# Nanobody substitutions against RusA

The target is the crossover junction endodeoxyribonuclease RusA.

Target sequence: MEVWMPWPPSTNRIWRNVGKRTLLSKEARLFRNRARGELLAQGAANRQLAGRVAVEVVLYPKNGRAFDIDNKLKALLDALTFSRVWLDDGQVDEIRVVRGPQQEEARARVTIMEMAGGEHGHGTGEADGGGDDDA

Starting nanobody, numbered sequentially along the chain: QVQLQESGGGLVQAGGSLRLSCAASGSDISRYSFGWYRQAPGKEREQVAGILVLGATGYADSVKGRFTISRDNDTVYLQMNSLKPEDTAVYYCAARLPPPPPDPPDIIYWGQGTQVTVSS

Predicted complex (target, then binder):
């Protein structure tokens, strides 16, 4: 599965001080909401991938200013989990992130490969509705 | 526009090793991800390993720690160690080029397969 995501905030910009309070930044809120909308429009939201996954991220900056590529991952992975693309980012066995060429609009391209396995009830033909209802 | 040819299958004793190769030819091979699939008699075809364009890999639980997928340009390998009789199957190489959403389903090319037989 390959999706486009908006440019994420850096991890150190997720929080903002307003007077003596620390709040979730406006950038982080706007990013999360936009990412959910775009993932839904791309048919990726609510896919609820349950197997082990490998992930590749290409970051396309809008300018030549320095940024730490590892600081972009947390917001992207959290948005994928929040949007129920998968169940939990603990499913990720390997992730690679690279700096892509500069573009007019900063964005991220995310590729997700799910491996079948570790899922209960599969291999008995169609799972009936009772097969995975254990809570 | 992608052609895949597997090689390296054969008969091996349990506990032995084999290395499968998949030679890919065609246009834009560098943009494809690859996978190894297997199908035993009377069973559904299953993916055992995959490798993405930047080199991220994934494995089925049944082969994790024993099998290693790797890629050198247009050739994809599957190193199979500590082979068991239950690994007996026809092994297929596959190449995948997903279109951008919301476009049609992924394009998948298949090789013809190579037989792996593990004797006890």
């Amino acid at each position: 599965m390959e999706v486009w995501m908006p440019w994420p905030p850096s991890t150190n910009r997720i929080w903002r001080n307003v007077g003596k309070r620390t709040l979730l930044s406006k950038e982080a809120r706007l990013f999360r909401n936009r990412a959910r909308g775009e993932l839904l429009a791309q048919g990726a939201a609510n896919r609820q991938l349950a197997g082990r996954v490998a992930v590749e991220v290409v970051l396309y900056p809008k300018n030549g200013r320095a940024f730490d590529i590892d600081n972009k991952l947390k917001a992207l992975l959290d948005a994928l989990t929040f949007s129920r693309v998968w169940l939990d980012d603990g499913q990720v066995d390997e992730i690679r992130v690279v700096r892509g060429p500069q573009q007019e609009e900063a964005r991220a391209r995310v590729t997700i490969m799910e491996m079948a396995g570790g899922e209960h009830g599969h291999g008995t033909g169609e799972a009936d509705g009772g097969g995975d209802d254990d809570a | 526009q992608v052609q895949l040819q597997e090689s390296g299958g054969g008969l091996v004793q349990a506990g032995g090793s084999l290395r499968l190769s998949c030679a890919a030819s065609g246009s834009d091979i560098s943009r494809y991800s690859f996978g190894w699939y297997r199908q035993a008699p009377g069973k559904e075809r299953e993916q055992v390993a995959g490798i993405l364009v930047l080199g991220a890999t994934g494995y089925a639980d049944s082969v994790k720690g024993r099998f290693t997928i790797s890629r050198d340009n247009d050739t994809v390998y599957l190193q199979m160690n500590s082979l068991k009789p239950e690994d007996t199957a026809v092994y297929y190489c596959a190449a995948r080029l997903p279109p951008p959403p919301p476009d049609p389903p992924d394009i998948i090319y298949w090789g013809q397969g190579t037989q792996v037989t593990v004797s006890s």

All structures and binding effects here are computed, so they are plausible estimates and not measurements.

## G55A + A56S

The G55A + A56S candidate's predicted grip on the target is far looser than that of the template, initially the starting nanobody. In the template, these CDR2 residues hydrogen-bond through their backbone to the target's Glu56, and Gly55 also to its Arg96. Ala56 rests against the target's Glu56, Glu94 and Arg96. The candidate has no reliable placement, perhaps because added atoms disturb this close backbone fit. The template stays.

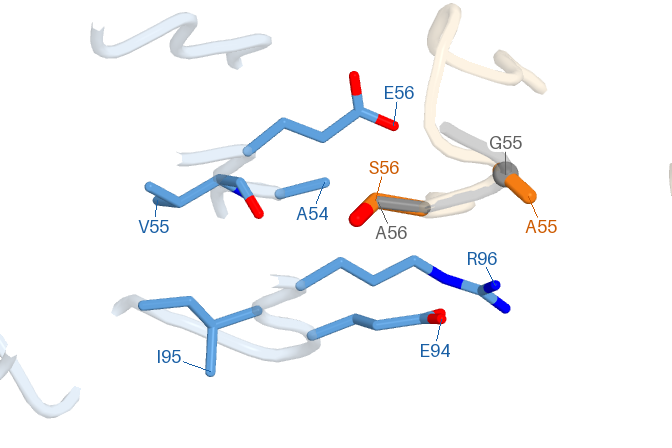
G55A + A56S overlaid on the earlier pose near the target's Glu56, Glu94 and Arg96, with old side chains gray, new ones orange and target residues blue. In every panel, a dashed line is a polar contact in that particular model; the discussion ignores those that don't recur across predictions.

## I108T

With I108T, the binder is predicted to bind less tightly. Neither isoleucine nor threonine makes lasting target contact at this CDR3 position, so the contacts do not explain the loss. Ile108 is retained.

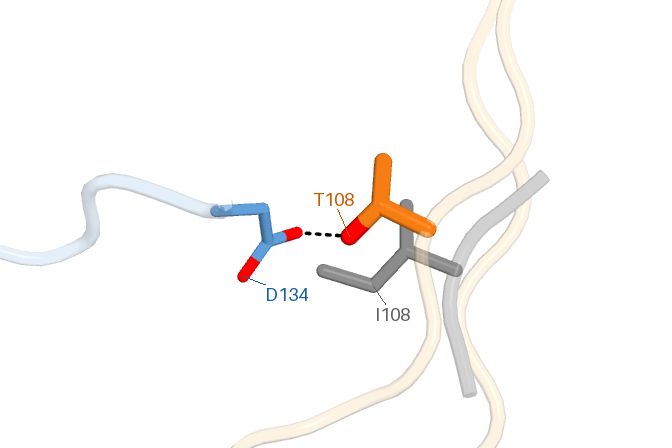
I108T, shown with the target's Asp134.

## T57S + I108T

The T57S + I108T candidate's computed affinity seems about the same as the template's. In CDR2, serine keeps the backbone hydrogen bond to the target's Glu94 but loses threonine's side-chain bond, while position 108 still makes no lasting contact. Since I108T alone is unfavorable, T57S may compensate, though the contacts do not show how. Neither is adopted here.

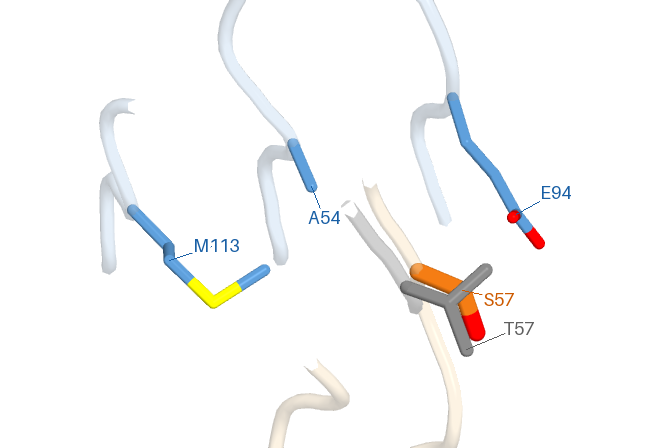
T57S near the target's Ala54, Glu94 and Met113.

## L52F + V53L

The L52F + V53L candidate's modelled grip is far looser than before. In the template's CDR2, Leu52 lies against the target's Ala54, Glu56, Thr111 and Met113, and the Val53 backbone bonds to Glu56. The candidate cannot be placed with confidence. Both replacements are larger and may crowd the target's strands, but their effects cannot be separated. Both are dropped.

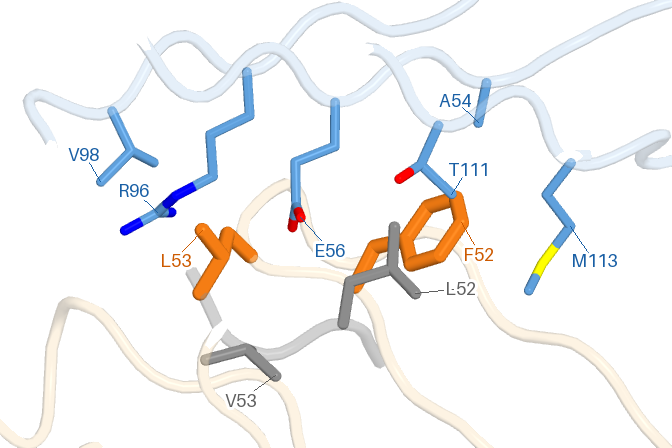
L52F + V53L near the target's Ala54, Glu56, Thr111 and Met113.

## S33T

With S33T, the binder appears in the prediction to bind about as tightly. This CDR1 position has no persistent target contact before or after, consistent with an extra methyl group mattering little. The template is unchanged.

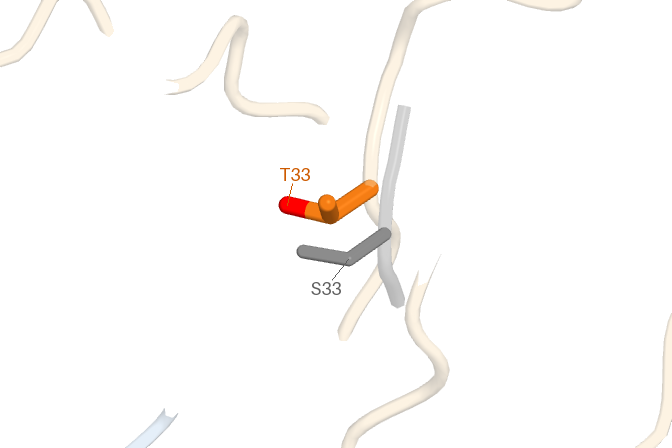
S33T, with no target residue close enough to be drawn.

## S33T + T57S + P99R + P101A

The S33T + T57S + P99R + P101A candidate's predicted affinity is higher than the template's, and the pose shifts. Thr33 remains out of contact, and Ser57 keeps only its backbone bond to the target's Glu94. In CDR3, Pro99 had no steady partner, whereas Arg99 forms a backbone-to-backbone hydrogen bond with the target's Glu2. Ala101 trades proline's contacts with the target's Glu2 and Gln42 for its Arg47. The binder's Leu52 and Pro98 also gain contact with the target's Val55 and Thr111, respectively.

Replacing proline frees a backbone NH and relaxes the loop, which may help, but no single substitution can take the credit. This becomes the template.

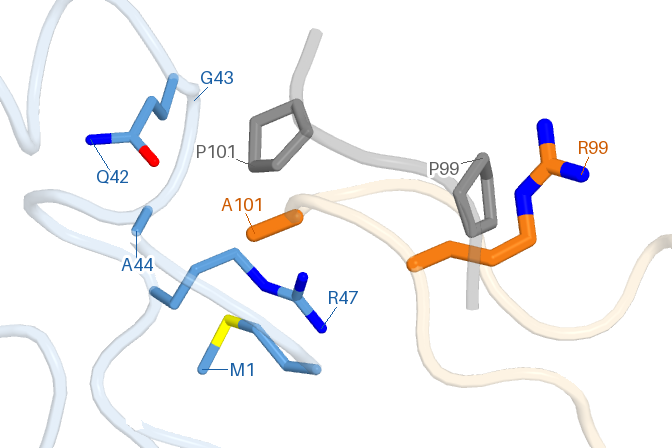
P99R + P101A near the target's Met1, Gln42 and Arg47, with the old binder overlaid on the new pose.

## L52E + G55Y

The L52E + G55Y candidate's expected grip is far looser than before, and no dependable pose emerges. Glutamate would put a negative charge where Leu52 meets the target's Ala54, Val55, Thr111, Met113 and acidic Glu56. Tyrosine would add a large ring where the Gly55 backbone bonds to the target's Glu56 and Arg96. Either could be responsible, and both are discarded.

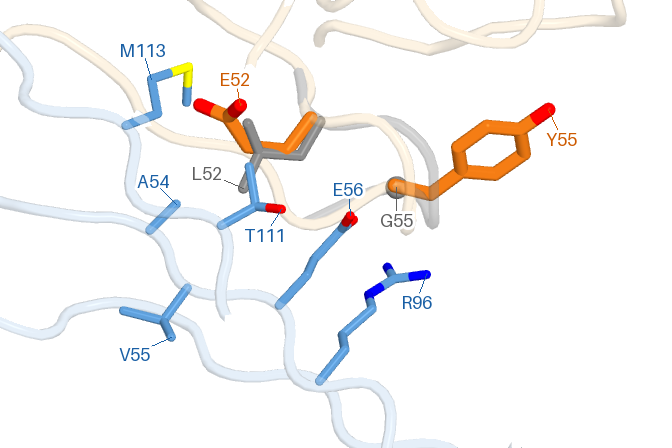
L52E + G55Y overlaid on the earlier pose near the target's Glu56, Arg96 and Met113.

## G50Q

With G50Q, the binder is predicted to bind far less tightly. Gly50 in CDR2 only grazes the target's Met113 and Met115, yet the glutamine candidate has no trustworthy pose. The likely inference is that a long polar side chain does not fit beside these methionines. Gly50 stays.

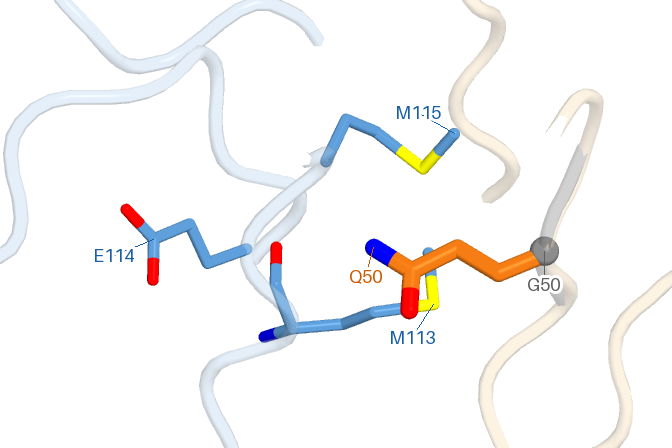
G50Q overlaid on the earlier pose near the target's Met113, Glu114 and Met115.

## R31K + G55R + G58H + R99M

The R31K + G55R + G58H + R99M candidate's computed affinity is far lower than the template's, with no reliable placement. In the template, Arg31 of CDR1 has no lasting contact, Gly55 bonds to the target's Glu56 and Arg96, Gly58 brushes its Ala54, Met113 and Met115, and Arg99 pairs with its Glu2 backbone. Bulk replacing the CDR2 glycines is a plausible cause, though not an isolated one. None is kept.

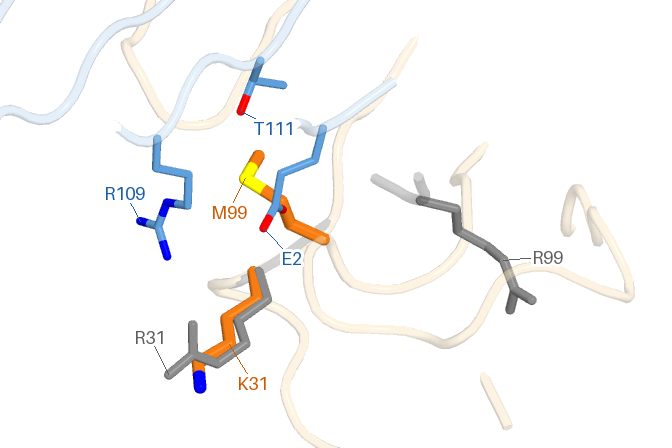
R31K and R99M overlaid on the earlier pose, with the target's Glu2, Arg109 and Thr111.

## P102G

The P102G candidate's predicted grip is tighter than before. Pro102 in CDR3 leans on the target's Arg47, whereas Gly102 makes a backbone-to-backbone hydrogen bond with its helical Gln42. The binder's neighboring Ala101 gains backbone bonds to the target's Glu2 and Arg47. Glycine's flexibility probably lets the loop line up with these partners. This becomes the template.

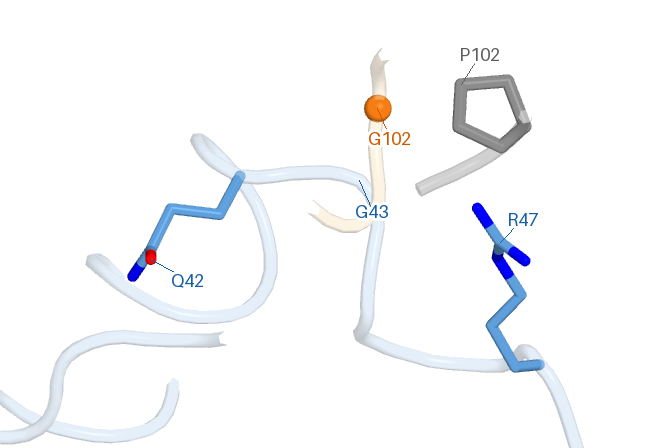
P102G near the target's Gln42, Gly43 and Arg47, with the old binder overlaid on the new pose.

## S57T + G58P

With S57T + G58P, the binder is expected to bind less tightly. Thr57 keeps the backbone bond to the target's Glu94, and Pro58 presses against the target's Ala54, Met113 and Met115, which glycine only brushed. However, the pose shifts: although the binder's Pro98 gains the target's Glu2, Leu52 loses the target's Ala54, Val55 and Thr111. That loss may outweigh the new contacts. The template stays.

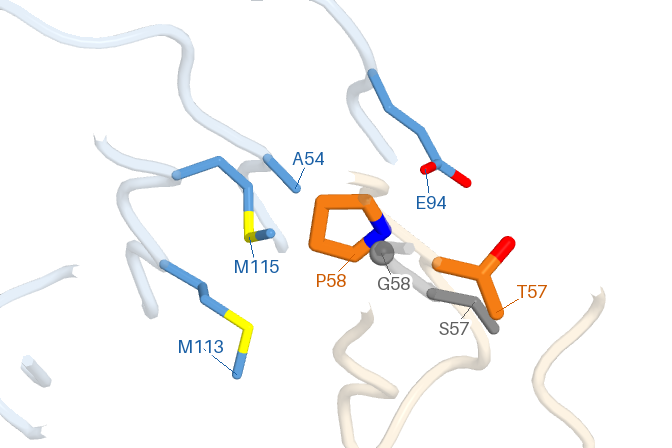
S57T + G58P near the target's Ala54, Glu94, Met113 and Met115.

## L54I + R99P + P100A + A101G

The L54I + R99P + P100A + A101G candidate's modelled affinity is far lower than the template's, and its position is unresolved. In the template's CDR2, Leu54 touches the target's Glu56 and Val98 and bonds through its backbone to Glu56 and Arg96. In CDR3, Arg99 and Ala101 pair with the target's Glu2 backbone, which Pro100 skims, and Ala101 also engages the target's Met1, Ala44 and Arg47.

Proline at 99 removes a backbone NH, glycine at 101 removes a methyl group, and isoleucine branches nearer the backbone. Any could contribute, and all four substitutions are dropped.

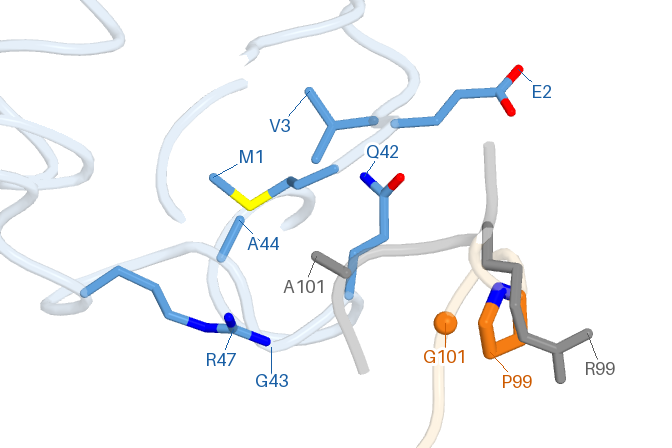
R99P and A101G overlaid on the earlier pose near the target's Met1, Glu2, Ala44 and Arg47.

## V53P + G58A

The V53P + G58A candidate's computed grip is tighter than before. Ala58 settles against the target's Asp93 and Met115, where glycine made only glancing contact nearby. As the pose shifts, the binder's Thr33 reaches the target's Met113, and its framework Gln47 touches the target's Ala116 and hydrogen-bonds to that residue's backbone.

Pro53 gives up valine's backbone bond to the target's Glu56, and Gly55 loses its bond to the target's Arg96. The added packing apparently outweighs these losses, though neither substitution is tested alone. This becomes the template.

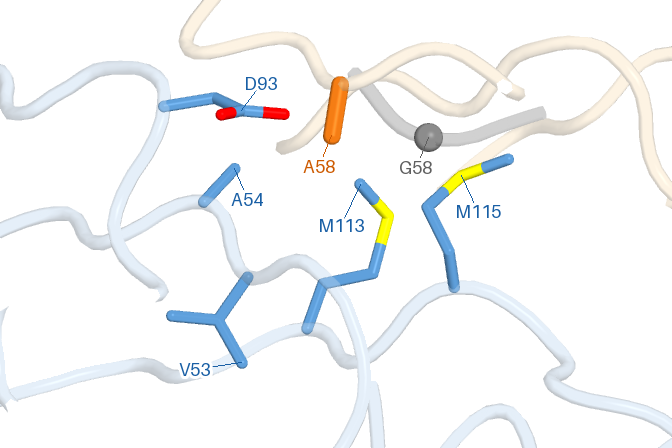
G58A near the target's Asp93, Met113 and Met115.

## P100Y

With P100Y, the binder is predicted to bind less tightly. Pro100 only skims the target's Glu2, while tyrosine rests against its Trp4. The new aromatic contact does not explain the decline, so proline may instead help shape CDR3. Pro100 stays.

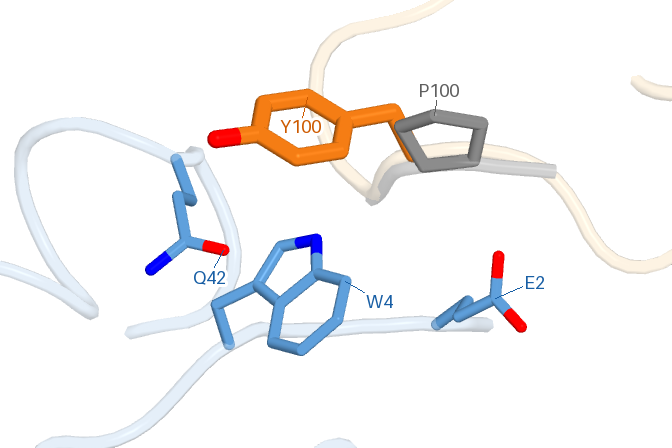
P100Y near the target's Glu2, Trp4 and Gln42.

## A58S + R96Q

The A58S + R96Q candidate's expected affinity seems about the same as the template's, with a shifted pose. Ser58 preserves alanine's contacts with the target's Asp93 and Met115 and adds a hydrogen bond to Asp93. In CDR3, glutamine loses the faint contacts that the binder's Arg96 makes with the target's Gly130, Asp133 and Asp134. The effects may cancel, or both may be small. The template stays.

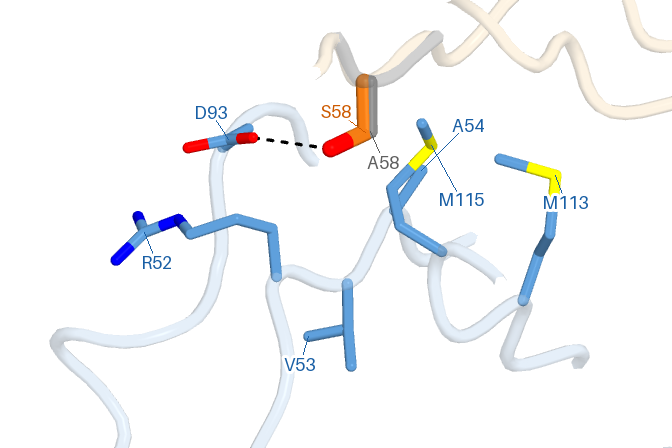
A58S near the target's Asp93, Met113 and Met115.

## L54D

The L54D candidate's predicted grip is far looser than before, and it finds no credible pose. Leu54 covers the target's Val98 and Glu56 while its backbone bonds to the target's Glu56 and Arg96. Aspartate removes that hydrophobic surface and probably repels Glu56. Leu54 stays.

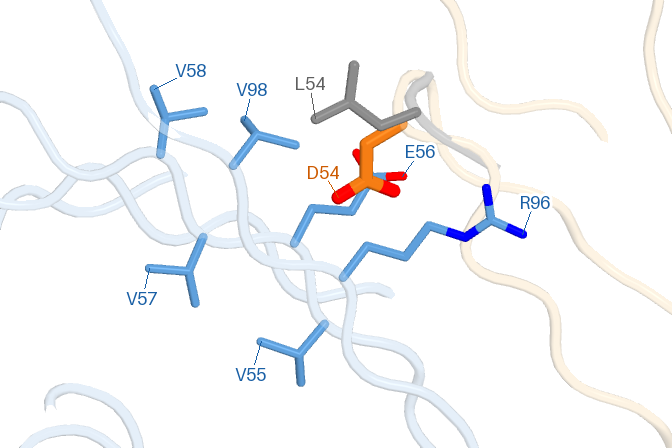
L54D overlaid on the earlier pose near the target's Glu56, Arg96 and Val98.

## The resulting design

The best design carries S33T + V53P + T57S + G58A + P99R + P101A + P102G. It is predicted to bind far better than the starting nanobody, with a confidently modelled interface.

Final sequence: QVQLQESGGGLVQAGGSLRLSCAASGSDISRYTFGWYRQAPGKEREQVAGILPLGASAYADSVKGRFTISRDNDTVYLQMNSLKPEDTAVYYCAARLPRPAGDPPDIIYWGQGTQVTVSS

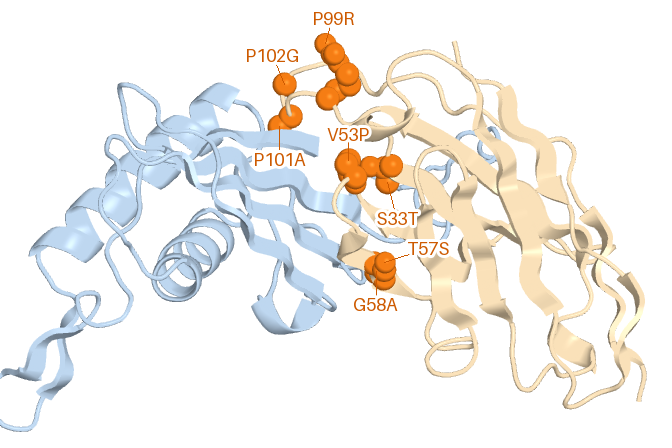
The whole final complex, with the target pale blue, the binder pale orange and side chains that differ from the start as orange spheres.

## What RusA wants from a binder

The predictions favor a CDR2 lying close against the target's strands, with the backbone of binder residues 54 to 57 hydrogen-bonding to the target's Glu56, Glu94 and Arg96. Leucines at binder positions 52 and 54 cover the target's Ala54, Val55, Met113 and Val98. Glycine is preferred at 50 and appears safest at 55, although 55 is only varied in combination. Small residues suit 56 to 58, with alanine or serine at 58 facing the target's Asp93 and Met115. At the edge, the binder's Thr33 meets the target's Met113, Gln47 meets Met115 and Ala116, and Lys64 forms a salt bridge with Asp93.

In CDR3, the predictions favor backbone pairing with the target's Glu2 and Gln42, supplied by Arg99, Ala101 and the flexible Gly102, while Pro100 and Ile108 are worth retaining. They disfavor negative charge beside the target's Glu56, extra bulk in CDR2, and new contacts that come at the cost of the binder's Leu52 packing.